User: The target is 5-carboxymethyl-2-hydroxymuconate isomerase from Alphaproteobacteria: MPNVTIYAPESLLAQPDETYETFLGTCNALCVDLIRAEPDKVHVIFVATGRHAIGRPGYIEVKLRAGGHRTRELMGEFMDKLDAAFRTAFGADVRIRCFAYEGEHIFARN

The starting binder is a nanobody: QVQLVESGGGLVQAGGSLRLSCAASGSSLRFFNTGWYRQAPGKQRELVAAIFVLGRLKYADSVKGRFTLSRDNAKNTVYLQMNSLKPEDTAVYYCNVKAYFNYWGQGTQVTVSS

Where do they meet?

Expert: On a helical, largely acidic surface of the target. The binder's CDR1 lies along target E21, N28, A29, D33 and P39, CDR2 faces E18, E21 and G25, and CDR3 reaches L30, D33, L34, E77 and K81. Numbering is sequential along each chain, with no antibody scheme.

All structures, and all verdicts on whether binding rises, falls or holds, are computed rather than measured. Substitutions are always in the binder, and each design is compared with the reference, the best design so far.

User: What does N33Y do? In CDR1, N33 hydrogen-bonds to the backbone of target E21.

Expert: The design is predicted to bind far worse, and it has no reliable placement on the target. Tyrosine is probably too large to sit where the short amide makes that bond.

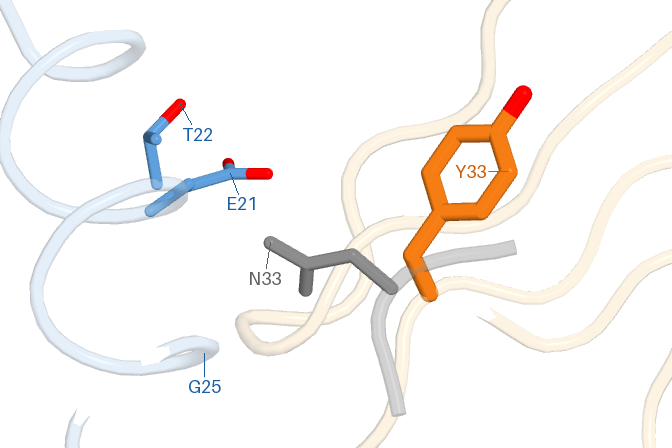
N33Y near target E21, T22 and G25, with the old side chain gray, the new one orange and target residues blue. Only one of the repeated predictions is pictured each time, with dashes for its possible hydrogen bonds; the discussion ignores those that don't recur across predictions.

User: What about F52K+L54M in CDR2? F52 rests against target E18 and E21, and L54 against E21.

Expert: It ranks far worse, with no dependable pose. Lysine might seem suited to glutamates, but it lacks the ring's flat packing surface. Either substitution could be responsible.

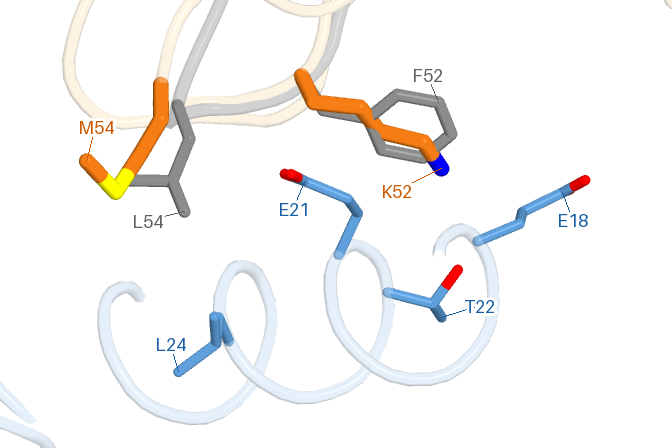
F52K+L54M laid onto the reference pose, near target E18, E21, T22 and L24.

User: And L54G, at that same contact with target E21?

Expert: Predicted affinity decreases sharply, and the binding position becomes uncertain. Glycine offers E21 no side chain and may loosen the loop.

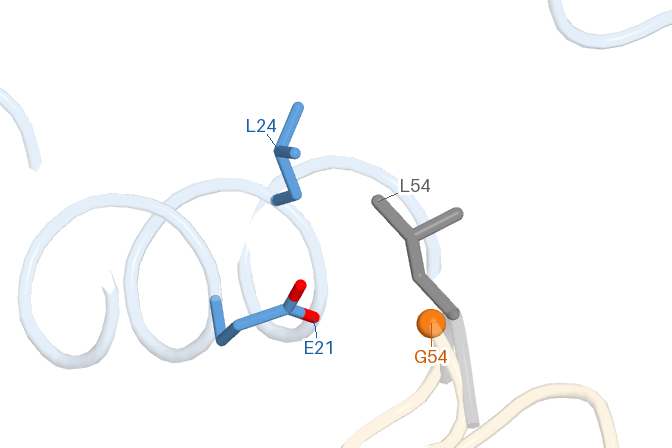
L54G beside target E21 and L24.

User: In CDR1, S27 only grazes target D33. How does S27G fare?

Expert: It ranks worse, and the model cannot place it with confidence. So faint a contact hardly explains this, though added loop flexibility might.

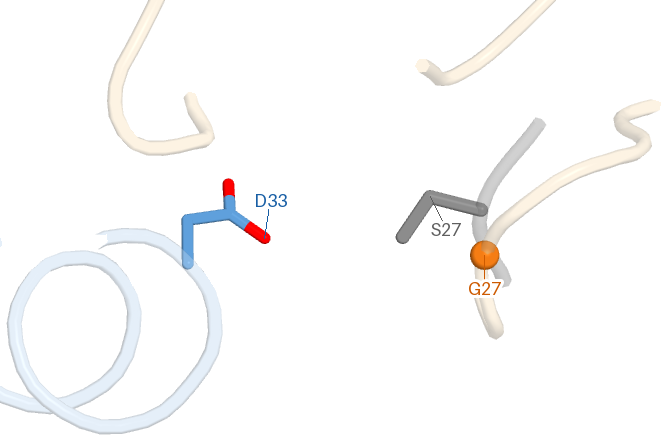
S27G beside target D33.

User: N33Q keeps the amide that bonds to the backbone of target E21. What happens?

Expert: The modelled interface deteriorates severely, leaving no trustworthy pose. The extra methylene probably puts the amide out of position.

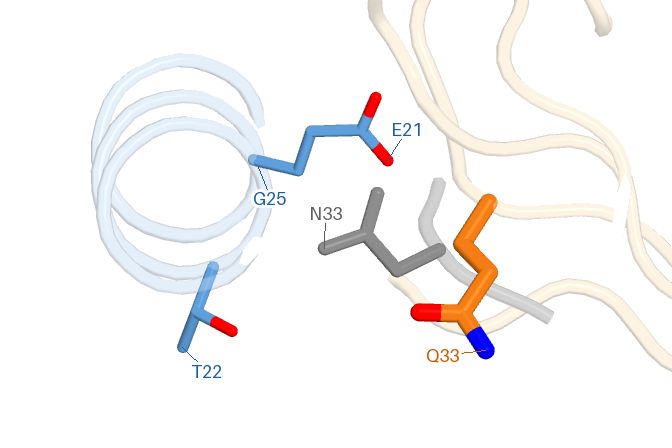
N33Q near target E21, T22 and G25.

User: What of S28E? This CDR1 serine has no consistent contact with the target.

Expert: It is predicted to bind better, and S28E joins the reference. The glutamate has no consistent partner either, so the contacts leave the gain unexplained.

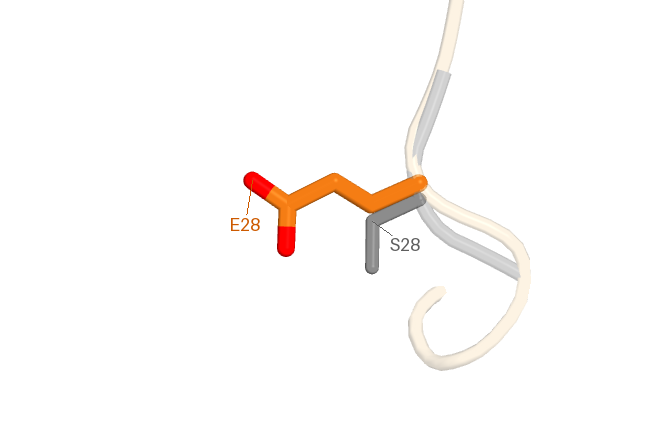
S28E, with no target residue close enough to draw.

User: In this reference, R56 of CDR2 lies against target E21 and forms a salt bridge with it. What does R56I do?

Expert: Predicted affinity drops steeply, and no pose is convincing. Isoleucine has neither the reach nor the positive charge that likely suit this acidic patch.

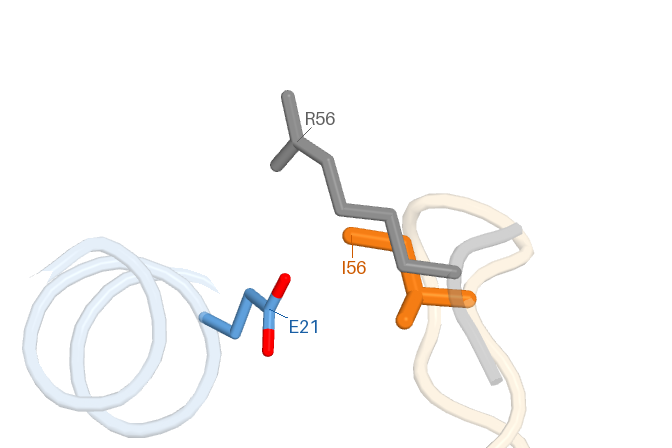
R56I beside target E21.

User: How about A99K+Y100H in CDR3? A99 brushes target A29 and D33. Y100 contacts L30, D33, L34 and K81, and hydrogen-bonds to E77 and, through its backbone, to D33.

Expert: It ranks about the same, so the reference stays. K99 forms a salt bridge with target D33, and H100 touches and hydrogen-bonds to D33 but loses the tyrosine's other partners. Elsewhere, binder R56 gains a salt bridge to target D17, while binder V53 leaves target G25. The new charge pairs may offset the lost packing.

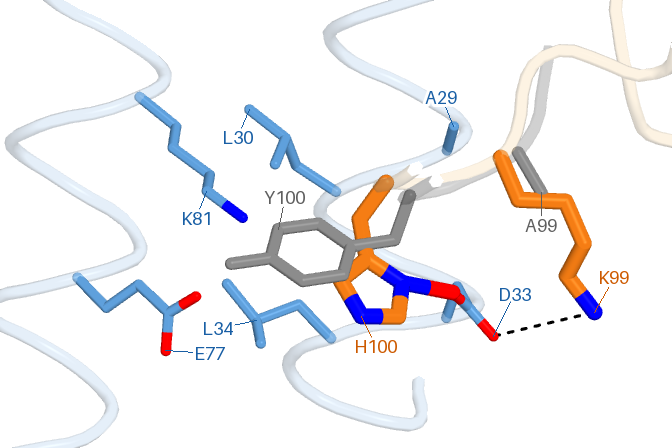
A99K+Y100H among target A29, L30, D33, L34, E77 and K81.

User: In the reference, F32 of CDR1 sits against target A29. What does F32Y bring?

Expert: The modelled interface improves, and F32Y is carried forward alongside S28E. The ring keeps A29 and also contacts and hydrogen-bonds to target D33, although binder V53 loses target G25. The hydroxyl probably gives the carboxylate a partner while the ring goes on packing.

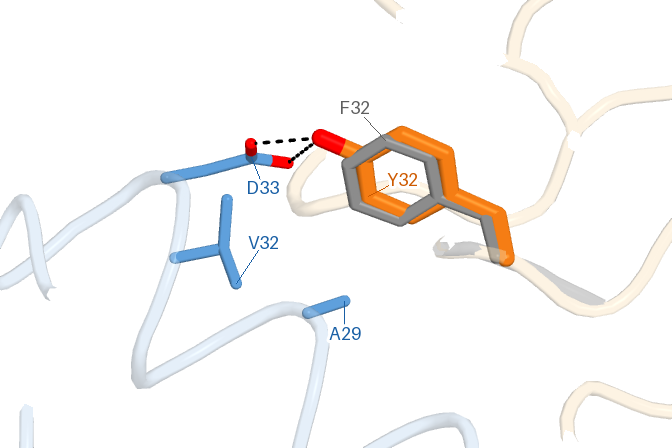
F32Y near target A29, V32 and D33.

User: N33 still bonds to the backbone of target E21. What about the similarly sized N33L?

Expert: That design ranks far worse and cannot be positioned reliably. Leucine's side chain cannot hydrogen-bond, which suggests that size alone is not enough.

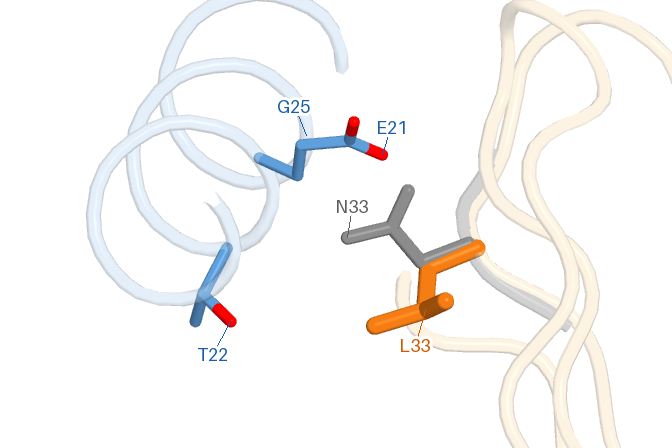
N33L laid onto the reference pose, near target E21, T22 and G25.

User: And N33P, at the same backbone contact?

Expert: Binding is predicted to be much worse, with the pose in doubt. Proline has no donor for that bond and may also distort the binder's backbone.

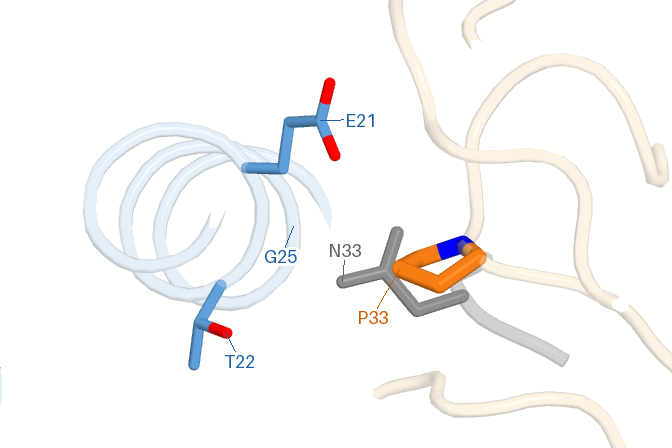
N33P near target E21, T22 and G25.

User: With N33H, a side chain that can donate a hydrogen bond faces target E21. How does it rank?

Expert: Far worse, without a settled pose. The ring presumably cannot hold its donor where asparagine does.

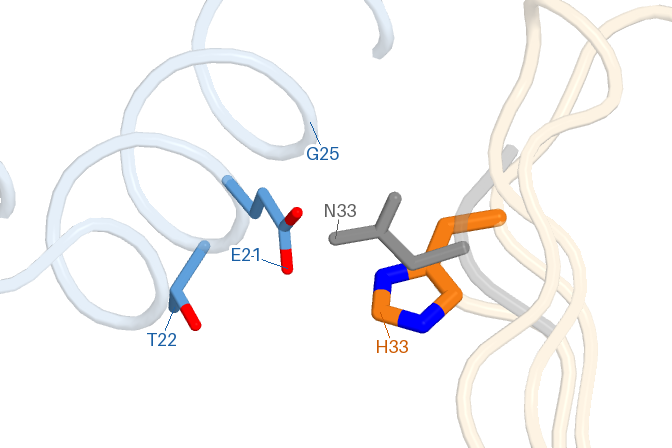
N33H near target E21, T22 and G25.

User: In CDR1, F31 rests on target P39, and its backbone hydrogen-bonds to target N28. What does F31W change?

Expert: Predicted affinity is essentially unchanged, and the reference keeps F31. Tryptophan makes the same contacts, so the larger ring seems to fit without adding anything.

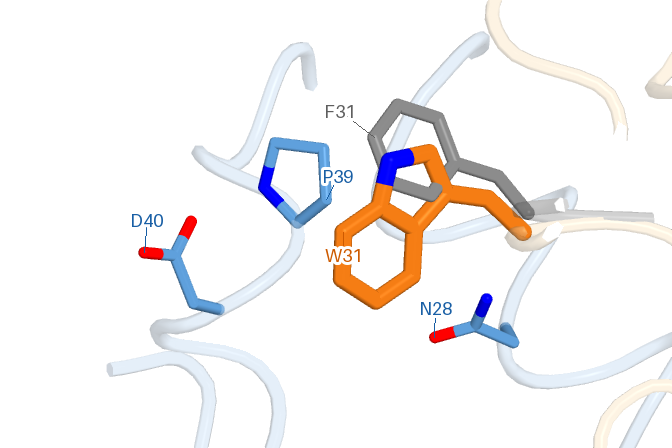
F31W near target N28, P39 and D40.

User: What does N33Y do now that S28E and F32Y are present? N33 has the same bond to target E21.

Expert: Again the design ranks far worse and lacks a credible pose. The nearby substitutions apparently make no room for the ring.

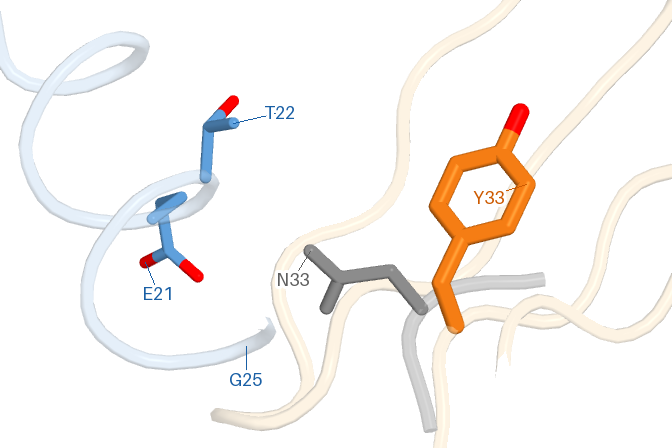
N33Y in the updated reference, near target E21, T22 and G25.

User: What about F52L, where the ring meets target E18 and E21?

Expert: The modelled interface deteriorates greatly, and its geometry is uncertain. Hydrophobicity alone seems insufficient; a flat ring may cover the glutamates' aliphatic stems better than leucine or lysine can.

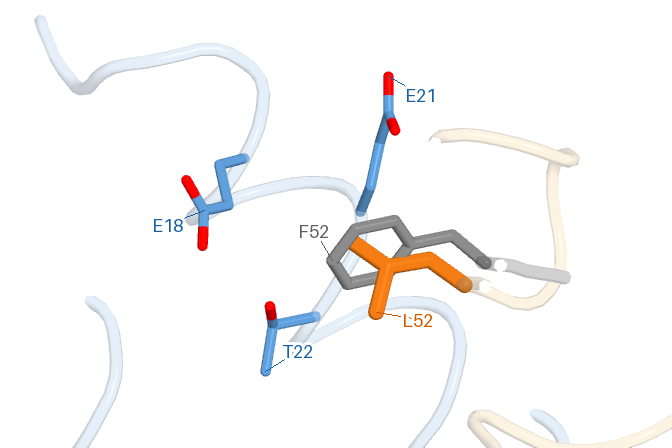
F52L near target E18, E21 and T22.

User: And Y100S? The tyrosine spans target L30, D33, L34 and K81, with hydrogen bonds to D33 and E77.

Expert: It is predicted to bind worse. Serine keeps the backbone bond and contact with D33 but reaches none of the others. The loss of the ring's packing and its bond to E77 is the likely cause.

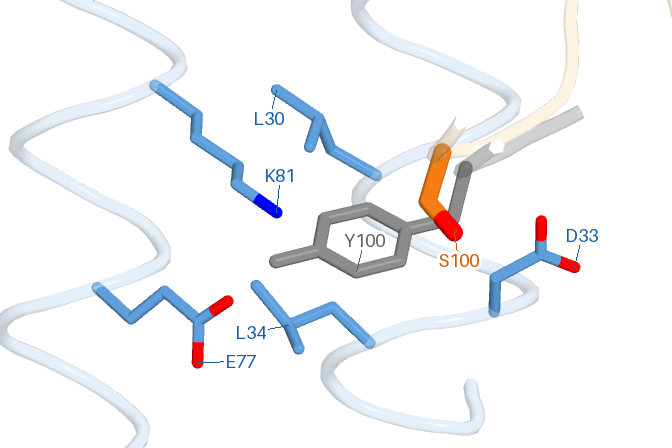
Y100S among target L30, D33, L34, E77 and K81.

User: How does Y32T+R56H fare? Y32 touches target A29 and hydrogen-bonds to D33, while R56 lies against E21.

Expert: Predicted affinity decreases greatly, and no reliable pose emerges. Both replacements are shorter, and histidine is mostly uncharged, so both contacts may suffer. Their effects cannot be separated.

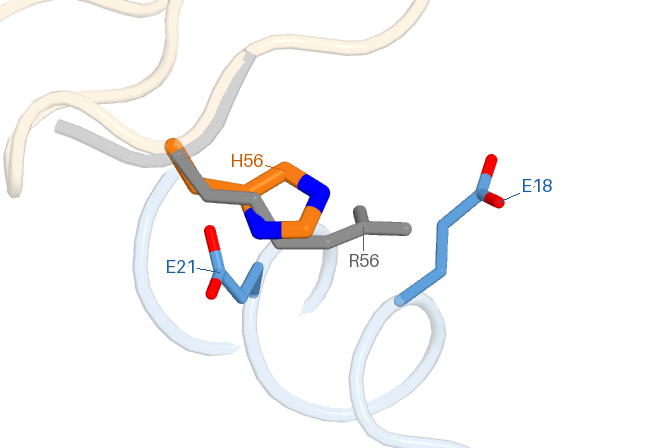
R56H from this design, laid onto the reference pose near target E18 and E21.

User: What about A99Y, where alanine just skims target A29 and D33?

Expert: It ranks far worse, with its placement unresolved. A rigid ring probably crowds the helix, whereas the flexible lysine, tolerated alongside Y100H, may bend clear.

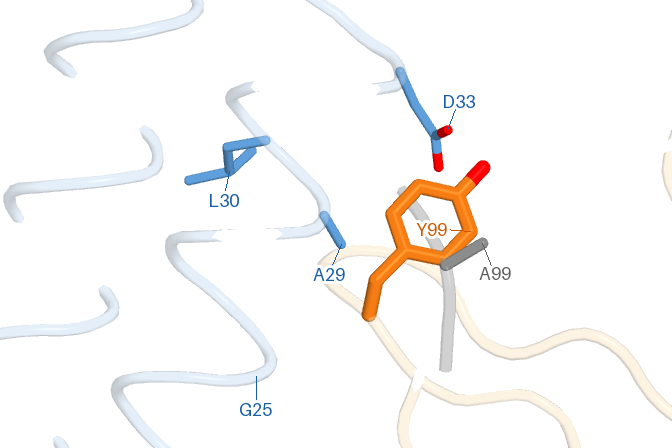
A99Y laid onto the reference pose, near target G25, A29, L30 and D33.

User: And F31A+L54S? F31 contacts target P39 and bonds to N28 through its backbone. In this reference, L54 only lightly touches target E21 and L24.

Expert: Predicted affinity increases, and both substitutions are kept. A31 retains the N28 bond and touches V32 as well as P39, while S54 hydrogen-bonds to E21. Binder R30 gains a salt bridge to target D40, and binder V53 meets target N28. Binder F52 loses target E18, and binder Y100 loses target L34.

Smaller side chains may let the loops settle differently, and serine offers a hydroxyl that glycine cannot. Neither substitution can be credited alone.

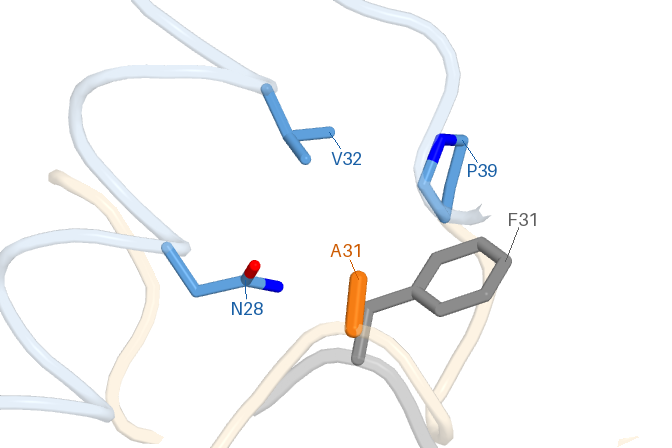
F31A from this design, near target N28, V32 and P39.

User: Which design is best overall?

Expert: The one with S28E+F31A+F32Y+L54S. It ranks far better than the start, and its interface is modelled with confidence.

Its sequence is: QVQLVESGGGLVQAGGSLRLSCAASGSELRAYNTGWYRQAPGKQRELVAAIFVSGRLKYADSVKGRFTLSRDNAKNTVYLQMNSLKPEDTAVYYCNVKAYFNYWGQGTQVTVSS

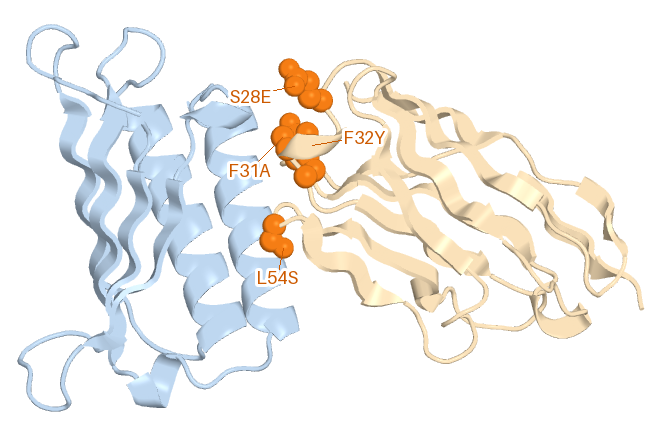
The final complex, with the target pale blue, the binder pale orange and side chains that differ from the start as orange spheres.

User: What does this target want from a binder?

Expert: The predictions favor polar groups placed to meet its acidic helical surface, supported by aromatic packing. In CDR1, they favor asparagine at 33 for the backbone of target E21, and tyrosine at 32 for target A29 and D33. Position 31 bonds to target N28 through its backbone and tolerates varied sizes. Glutamate is preferred to serine at 28, for unclear reasons.

In CDR2, they favor phenylalanine at 52 against target E21 and arginine at 56, which finally bridges target D17 and E21. Serine suits 54, at least together with A31. Binder R30 and K58 pair with target D40 and E18, though neither is varied here. In CDR3, tyrosine at 100 links target L30, D33, E77 and K81.

The predictions argue against replacing binder N33, shortening R56, removing the ring at 52, shrinking Y100 to serine, putting a bulky ring at 99, or using glycine at 27 or 54.